# Reshaping a nanobody against urease subunit gamma

The target is the gamma subunit of urease, the enzyme that hydrolyzes urea. The site spans helices and adjoining loops, where hydrophobic patches lie among charged side chains.

Target sequence: MHLTVREEERIQLWAAAEMARRRLEKGVKLNYPEAIAVISDEILERAREGVIPMLTDMMEYGATILKREHVMVGVPDMLTILQVEALFPDGTKLVTVMNPIRD

Starting nanobody (VHH): EVQLVESGGGLVQPGGSLTLSCAASGSTSSIKNMAWYRQAPGKKRELVAGIYGDDNTYYMDSVKGRFTISRDNAKNSVYLQMNSLRAEDTAVYYCAAGERRFSFRYDYWGQGTLVTVSS

Co-folded model of the target and the binder:
């Protein structure tokens, strides 16, 4: 089976997110790129499932996934904006989450 | 194995209220996250509200301020208080539960309870 470049990138993101989730389950706080991976993976999956079909709802959802206690000190202030291109039922859209780690 | 049973659906007039309940049984200690979804006629199932972690809640904009999700861990139950109901809230409501705290992929689903908002 041959994968496209975008499919390979999606699998790598999932693997990074899965590694990060396992660290969270052990009580390890995430660094900056780990937090991005978890939030991005959740957004991409919910969009592909079609269970959050409205972009504005997805933007708010992205800020509910991780709290300050899940990440290393300083990560919430470093991660001021997260952008991911996600496939929704009605097409591909840019999801922009402002300050995704709030409390 | 976890089993979810929804209850509390019915016919209500616009502006009215209903409380949905979801009772979990079986291996309930494995449940980390719970959510309510709904499916209106001719539409795809959509997320309504979720509860996760240390009682963190999330609501879709269409229900924010009108619906409240809550959990009673002693009864292994989750509730959806629905106020100011509108015709567009008519749907089959499904309870969902997942075993992983940081992955909102739900492994268990109830059979659904019908809510009809109509004069």
């Amino acid at each position: 089976m041959h994968l496209t470049v975008r499919e390979e990138e999606r699998i790598q993101l999932w693997a990074a997110a899965e590694m990060a989730r396992r660290r969270l389950e052990k009580g390890v706080k995430l660094n900056y790129p780990e937090a991005i991976a978890v939030i991005s993976d959740e957004i991409l999956e919910r969009a592909r499932e079609g269970v959050i079909p409205m972009l504005t709802d997805m933007m708010e959802y992205g800020a509910t996934i991780l709290k300050r206690e899940h990440v290393m000190v300083g990560v919430p202030d470093m991660l001021t904006i997260l952008q991911v291109e996600a496939l929704f039922p009605d097409g591909t859209k840019l999801v922009t989450v402002m300050n995704p780690i709030r409390d | 194995e976890v089993q979810l049973v929804e209850s509390g659906g019915g016919l209500v007039q616009p502006g009215g209220s209903l409380t949905l309940s979801c009772a979990a049984s079986g291996s309930t200690s494995s449940i980390k996250n719970m959510a309510w979804y709904r499916q209106a006629p001719g539409k795809k199932r959509e997320l309504v509200a979720g509860i996760y972690g240390d009682d963190n809640t999330y609501y879709m904009d269409s229900v924010k301020g009108r619906f409240t999700i809550s959990r009673d861990n002693a009864k292994n139950s989750v509730y959806l208080q629905m106020n100011s109901l509108r015709a567009e809230d008519t749907a089959v409501y499904y309870c969902a539960a997942g075993e992983r705290r940081f992955s909102f992929r739900y492994d268990y689903w109830g059979q659904g309870t019908l809510v009809t908002v109509s004069s």

All structures and binding effects described here are computed predictions, not laboratory measurements. Residues are numbered sequentially along each chain, without an antibody numbering scheme.

The nanobody's framework residues Tyr37, Leu47 and Met60 cover target Val51 and Ile52. Its second binding loop, CDR2, meets target Tyr61 and Thr64, while the third, CDR3, reaches Arg21, Glu25 and Glu42. This nanobody is the first working design, and only a variant that ranks better displaces it.

## Design 1: S103P

Ser103 in CDR3 only grazes target Arg21 and Glu42. With proline there, the design ranks far worse and has no reliable binding pose. Proline restricts the backbone, which may not suit the loop with its present neighbors.

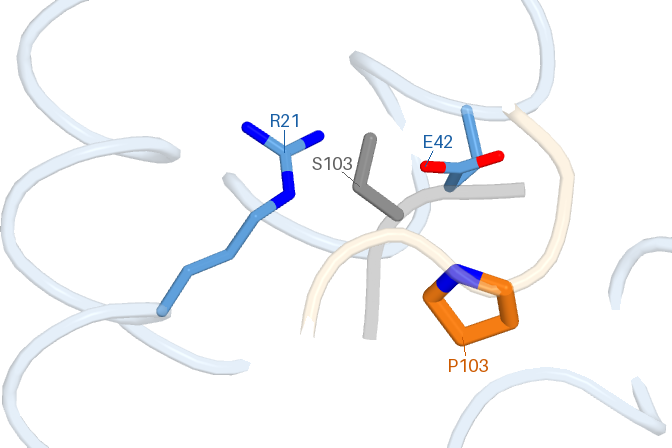
S103P laid onto the earlier pose, with the old side chain gray, the new one orange, and target Arg21 and Glu42 blue. In every panel, a dashed line is a polar contact in that particular model; only those that persist from model to model count as bonds in the text.

## Design 2: Y52Q, Y58M, R100K

In CDR2, Tyr52 hydrogen-bonds to the backbone of target Thr64, and Tyr58 rests against Tyr61 and Thr64. Arg100 in CDR3 forms salt bridges with target Glu18 and Glu25. The combined replacements rank worse.

Met58 preserves the packing, but Gln52 merely brushes target Ile65, and Lys100 finds no lasting partner. Binder Asn56 now bonds to the Thr64 backbone. The lost salt bridges may matter, though no replacement is isolated.

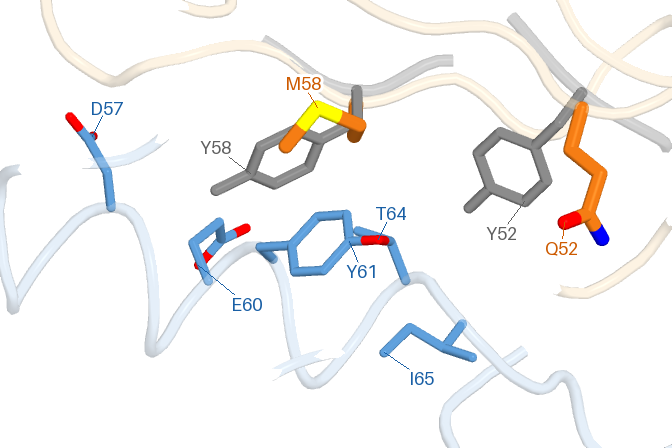
Y58M and Y52Q beside target Tyr61, Thr64 and Ile65.

## Design 3: R100S

Serine replaces the arginine that pairs with target Glu18 and Glu25. The result ranks far worse and cannot be placed confidently, suggesting that this version of CDR3 relies on the charged anchor.

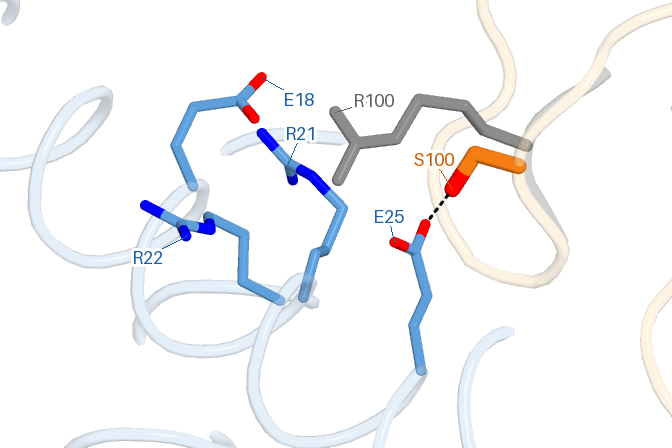
R100S near target Glu18, Arg21 and Glu25.

## Design 4: F102I

Phe102 in CDR3 lies against target Leu24 and His70, and its backbone hydrogen-bonds to Arg21. Isoleucine ranks far worse, leaving the pose uncertain. As the loop sits here, a branched side chain may fill the space less well than a flat ring.

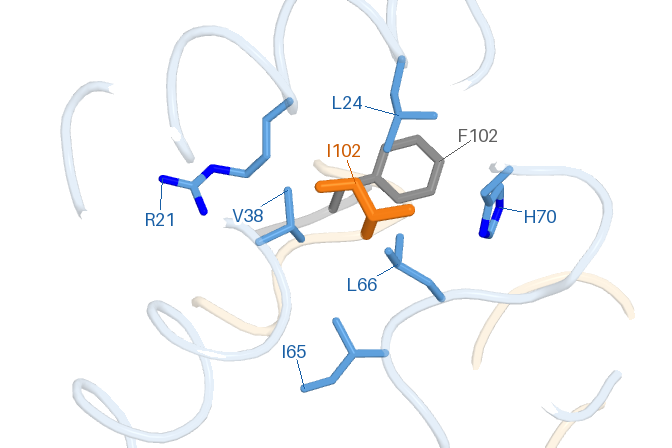
F102I among target Arg21, Leu24 and His70.

## Design 5: R100H

Histidine takes over from Arg100, the partner of target Glu18 and Glu25. This design ranks worse. Shorter and mostly uncharged, His100 hardly reaches Glu25, and a new hydrogen bond from binder Asp61 to target Thr56 apparently cannot offset the missing salt bridges.

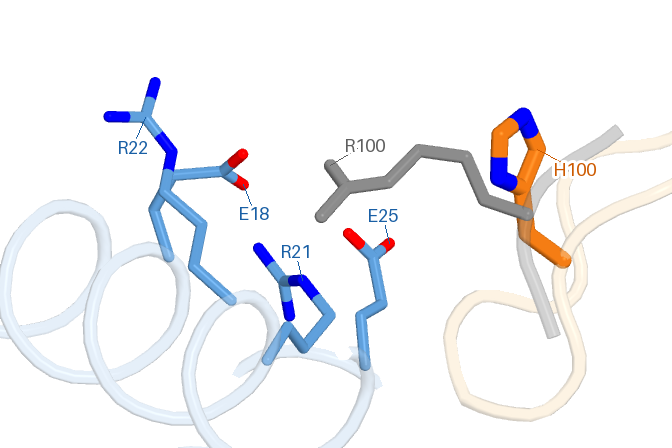
R100H facing target Glu18 and Glu25.

## Design 6: S103L

Leucine adds bulk at Ser103, which sits loosely by target Arg21 and Glu42. It ranks far worse, and no dependable pose emerges. A larger nonpolar group may fit poorly between these charged residues.

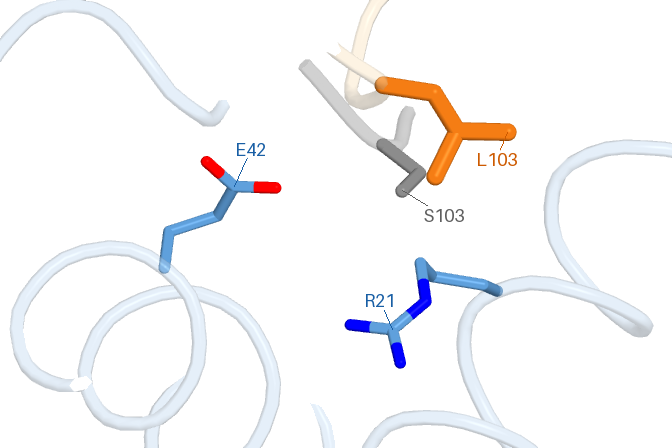
S103L next to target Arg21 and Glu42.

## Design 7: R101H, S103W, R105Q

These CDR3 residues touch the target only lightly: Arg101 at His70, Ser103 at Arg21 and Glu42, and Arg105 at Arg46. Changing them together ranks far worse. With no trustworthy pose, contacts cannot explain why, though added bulk and lost charge are both plausible.

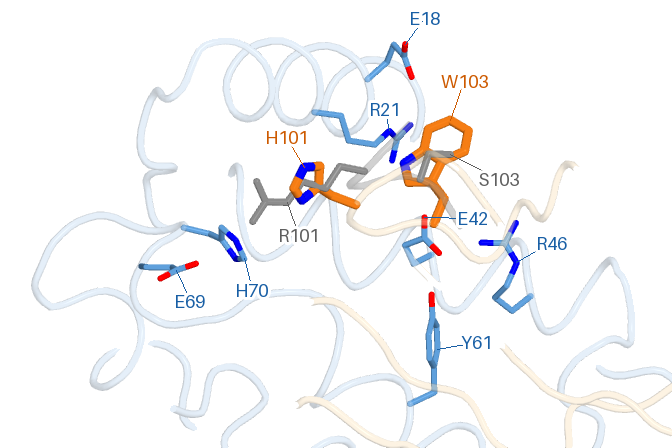
S103W and R101H with target Arg21, Glu42 and His70.

## Design 8: Y58T, R100H, F102Y

Tyr58 leans on target Tyr61 and Thr64, Arg100 pairs with Glu18 and Glu25, and Phe102 covers Leu24 and His70. The variant ranks far worse, its placement unresolved. R100H alone costs less, so the other replacements probably add to the harm.

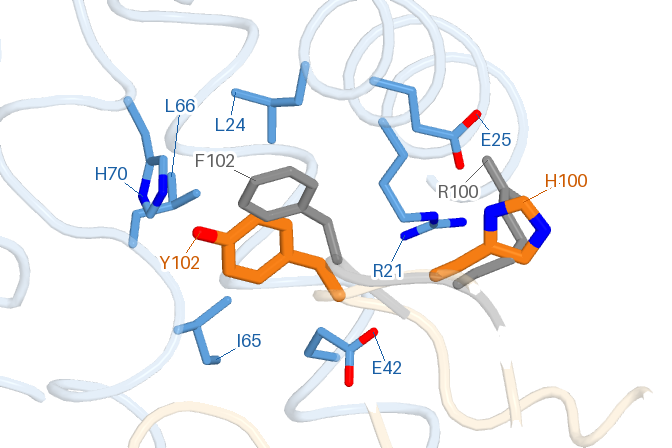
F102Y and R100H near target Leu24, Glu25 and His70.

## Design 9: S103D

Aspartate puts a negative charge at Ser103, on the fringe of target Arg21 and Glu42. The design ranks about the same and is not kept. Asp103 lies near the like charges of target Glu18 and Glu42, but being small and polar may make it tolerable.

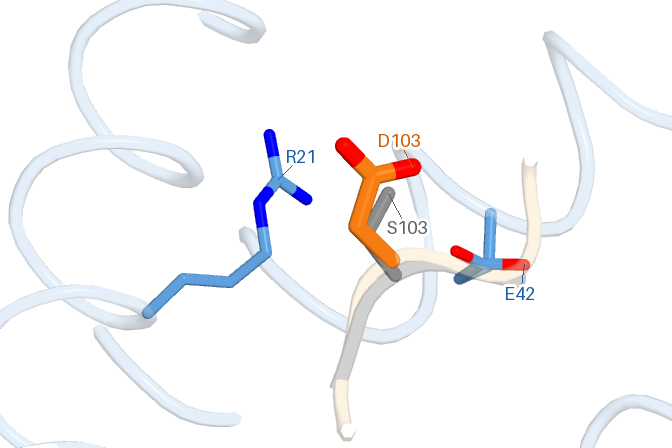
S103D alongside target Arg21 and Glu42.

## Design 10: F102L

Leucine removes the Phe102 ring from target Leu24 and His70. This ranks far worse and yields no convincing pose. Hydrophobicity alone again seems insufficient in this loop arrangement.

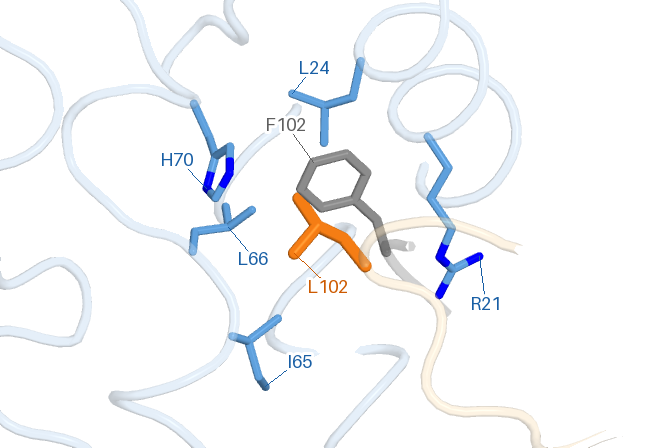
F102L by target Leu24, Ile65 and His70.

## Design 11: Y58R, F102V, F104Y

Phe104 in CDR3 contacts target Glu42 and Ile65, with a backbone hydrogen bond to Glu42. It changes along with Tyr58, over target Tyr61, and Phe102, over Leu24. The design ranks far worse, without a credible pose. Losing the Phe102 ring could suffice, but the effects cannot be separated.

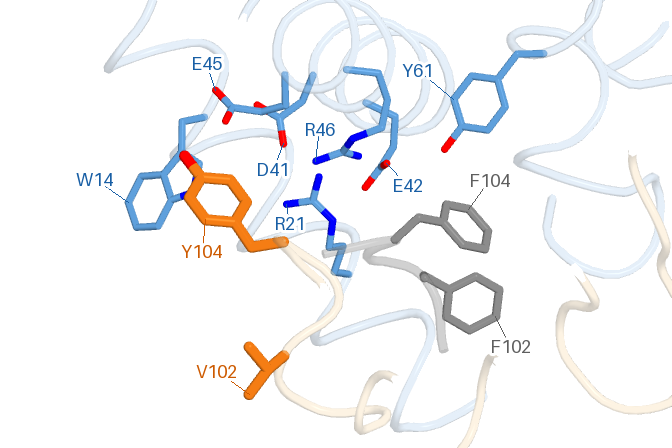
F102V and F104Y laid onto the earlier pose, near target Arg21, Glu42 and Tyr61.

## Design 12: R100N, F102N, S103W

These replacements alter Arg100 at target Glu18 and Glu25, Phe102 at Leu24 and His70, and Ser103 near Glu42. Together they rank far worse. The pose is undetermined, perhaps because charge pairing and ring packing disappear at once.

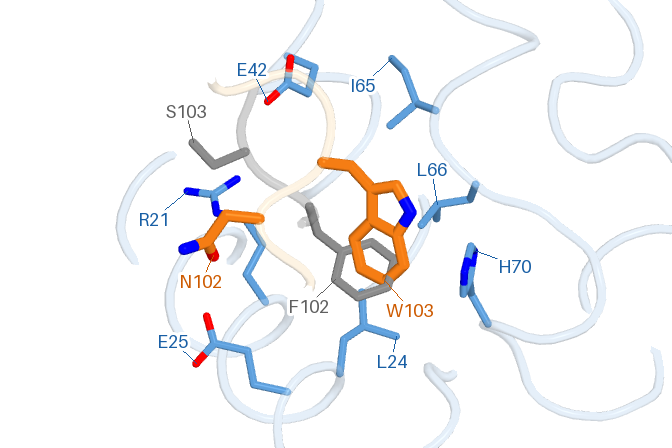
F102N and S103W amid target Arg21, Leu24 and Glu42.

## Design 13: R100S, S103P, F104T

Arg100 bridges to target Glu18 and Glu25, Ser103 skims Arg21, and Phe104 presses on Glu42 and Ile65. Their replacement ranks far worse, with no reliable placement. R100S and S103P each hurt the starting nanobody, and Thr104 evidently does not compensate.

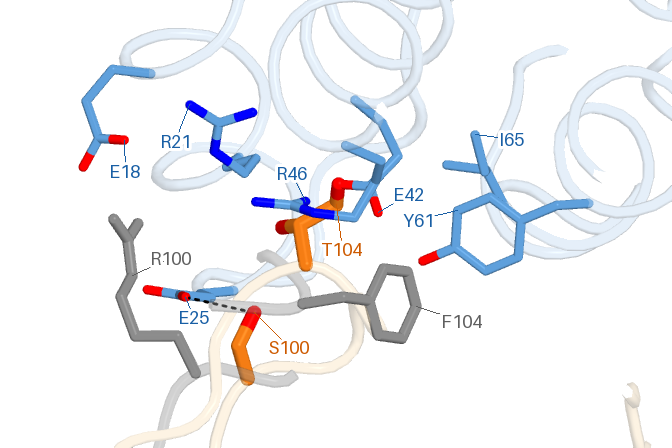
F104T and R100S with target Glu25, Glu42 and Ile65.

## Design 14: Y58L, R100S, F104H

Tyr58 lies on target Tyr61 and Thr64, Arg100 engages Glu18 and Glu25, and Phe104 meets Glu42 and Ile65. This combination ranks better and becomes the working design.

Leu58 keeps the old partners and adds target Glu60. His104 retains the backbone bond to Glu42 and both packs against and hydrogen-bonds to target Tyr61, as a polar ring can. Ser100 scarcely reaches Glu25. Since R100S alone is harmful, one or both of the other replacements probably make the salt bridges dispensable.

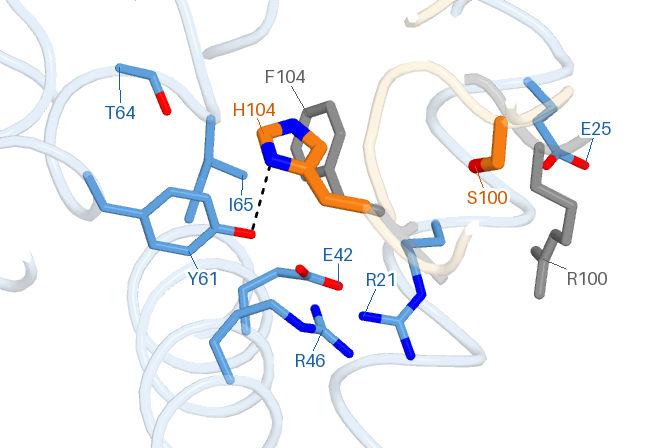
F104H and R100S near target Glu25, Glu42 and Tyr61.

## Design 15: S103P

In the new working design, Ser103 hydrogen-bonds to target Glu42. Proline ranks better this time and is carried forward.

Pro103 settles against target Ile65 and His70. Binder Phe102 leaves His70 and gains Val38, Ser100 hydrogen-bonds to Glu25, and His104 loses its backbone bond to Glu42. The loop appears to have shifted into an arrangement that suits a rigid, nonpolar ring.

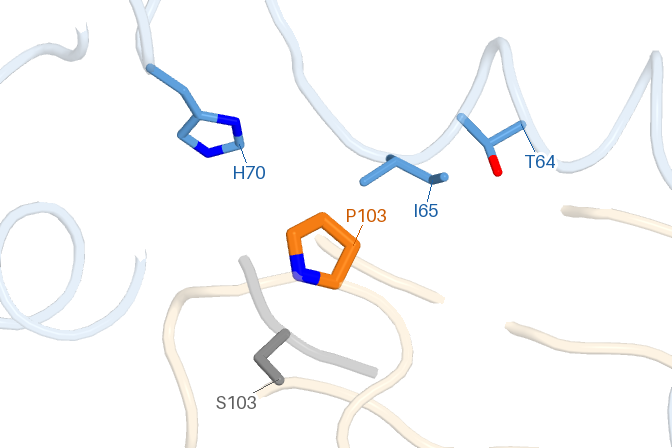
S103P with the old binder laid onto the new pose, beside target Thr64, Ile65 and His70.

## Design 16: Y52R

Tyr52 now rests on target Thr64 and Lys67. Arginine ranks worse, so tyrosine stays.

Arg52 bonds to the Thr64 backbone and forms a salt bridge with the target's own Asp103. However, hydrogen bonds vanish between binder Ser100 and target Glu25, and between binder His104 and the Thr64 backbone. These CDR3 losses may outweigh the local gains.

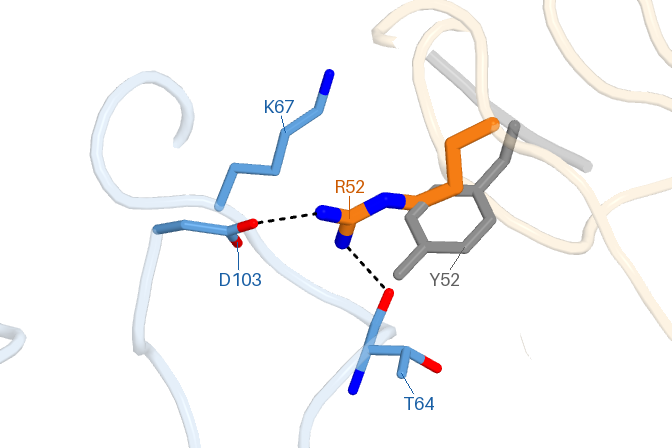
Y52R with target Thr64, Lys67 and Asp103.

## Design 17: L58Y

Leu58, which touches target Glu60 and Tyr61, reverts to tyrosine. The design ranks far worse. Tyr58 keeps Tyr61 but not Glu60, and binder Phe102 loses contact with target Glu42. This isolates leucine's value in the working design, perhaps a matter of its smaller size, although the modest contact changes hardly explain so large a drop.

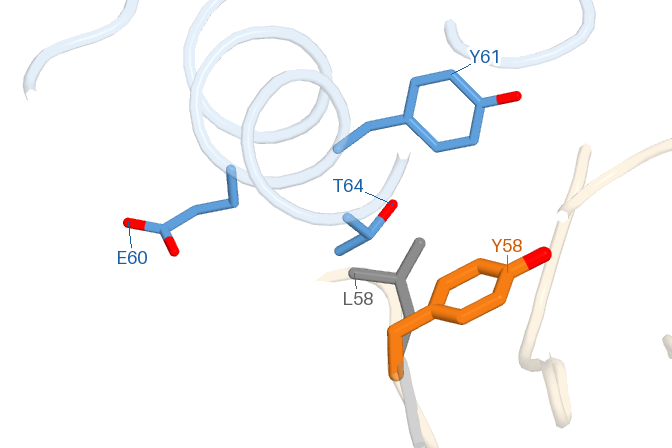
L58Y against target Glu60, Tyr61 and Thr64.

## Design 18: F102I

Phe102 now sits among target Arg21, Leu24, Val38, Glu42, Ile65 and Leu66. With isoleucine, the design ranks better, and the replacement is kept.

Ile102 covers a narrower patch of target Arg21, Leu24 and Glu25. Binder Arg101 gains packing against Glu25, as does Leu47 against target Tyr61. The smaller side chain, harmful in the starting loop, may let the remodelled one seat more comfortably.

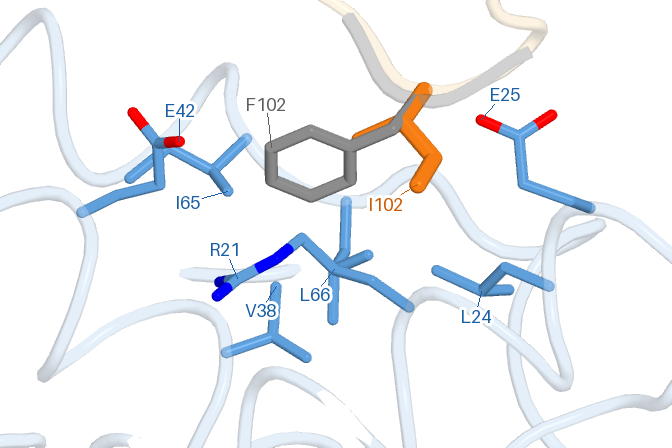
F102I surrounded by target Arg21, Leu24, Glu25 and Val38.

## The final design: Y58L, R100S, F102I, S103P, F104H

Design 18 is the best overall and ranks far better than the start, with a confidently predicted interface.

Final sequence: EVQLVESGGGLVQPGGSLTLSCAASGSTSSIKNMAWYRQAPGKKRELVAGIYGDDNTLYMDSVKGRFTISRDNAKNSVYLQMNSLRAEDTAVYYCAAGESRIPHRYDYWGQGTLVTVSS

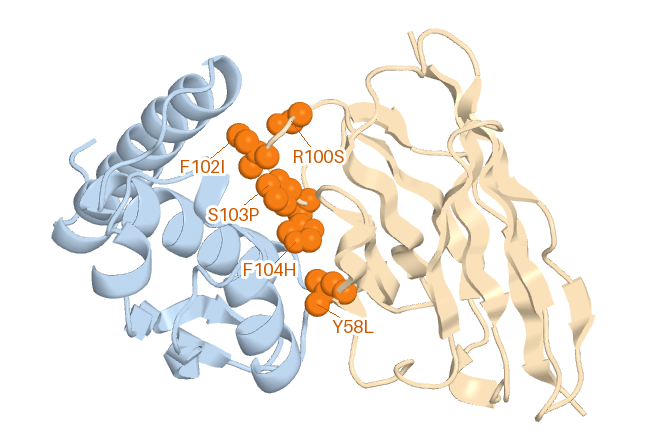
The whole final complex, with the target pale blue, the binder pale orange and the changed side chains as orange spheres.

## What this target wants from a binder

The predictions favor an interface shared between framework and loops. Binder Tyr37, Leu47 and Met60 give target Val51 and Ile52 a hydrophobic cover, Asp61 hydrogen-bonds to target Thr56 and Asp57, and Lys64 pairs with Glu60. These framework positions are never varied, so their preferences are untested.

In CDR2, the predictions favor Tyr52 on target Thr64 and an aliphatic Leu58 on Glu60 and Tyr61. In CDR3, they favor a cooperating set: small, polar Ser100 at target Glu25, branched Ile102 at Arg21 and Leu24, rigid Pro103 at His70, and the polar ring of His104 at Tyr61 and Thr64. Binder Arg105 adds a salt bridge to target Glu42.

They disfavor arginine at position 52, restoring tyrosine at 58 and, in the starting loop, a bulky nonpolar residue at 103. Above all, they warn against treating replacements as independent: R100S, F102I and S103P each rank far worse alone in the starting nanobody, yet all belong to the design predicted to bind best.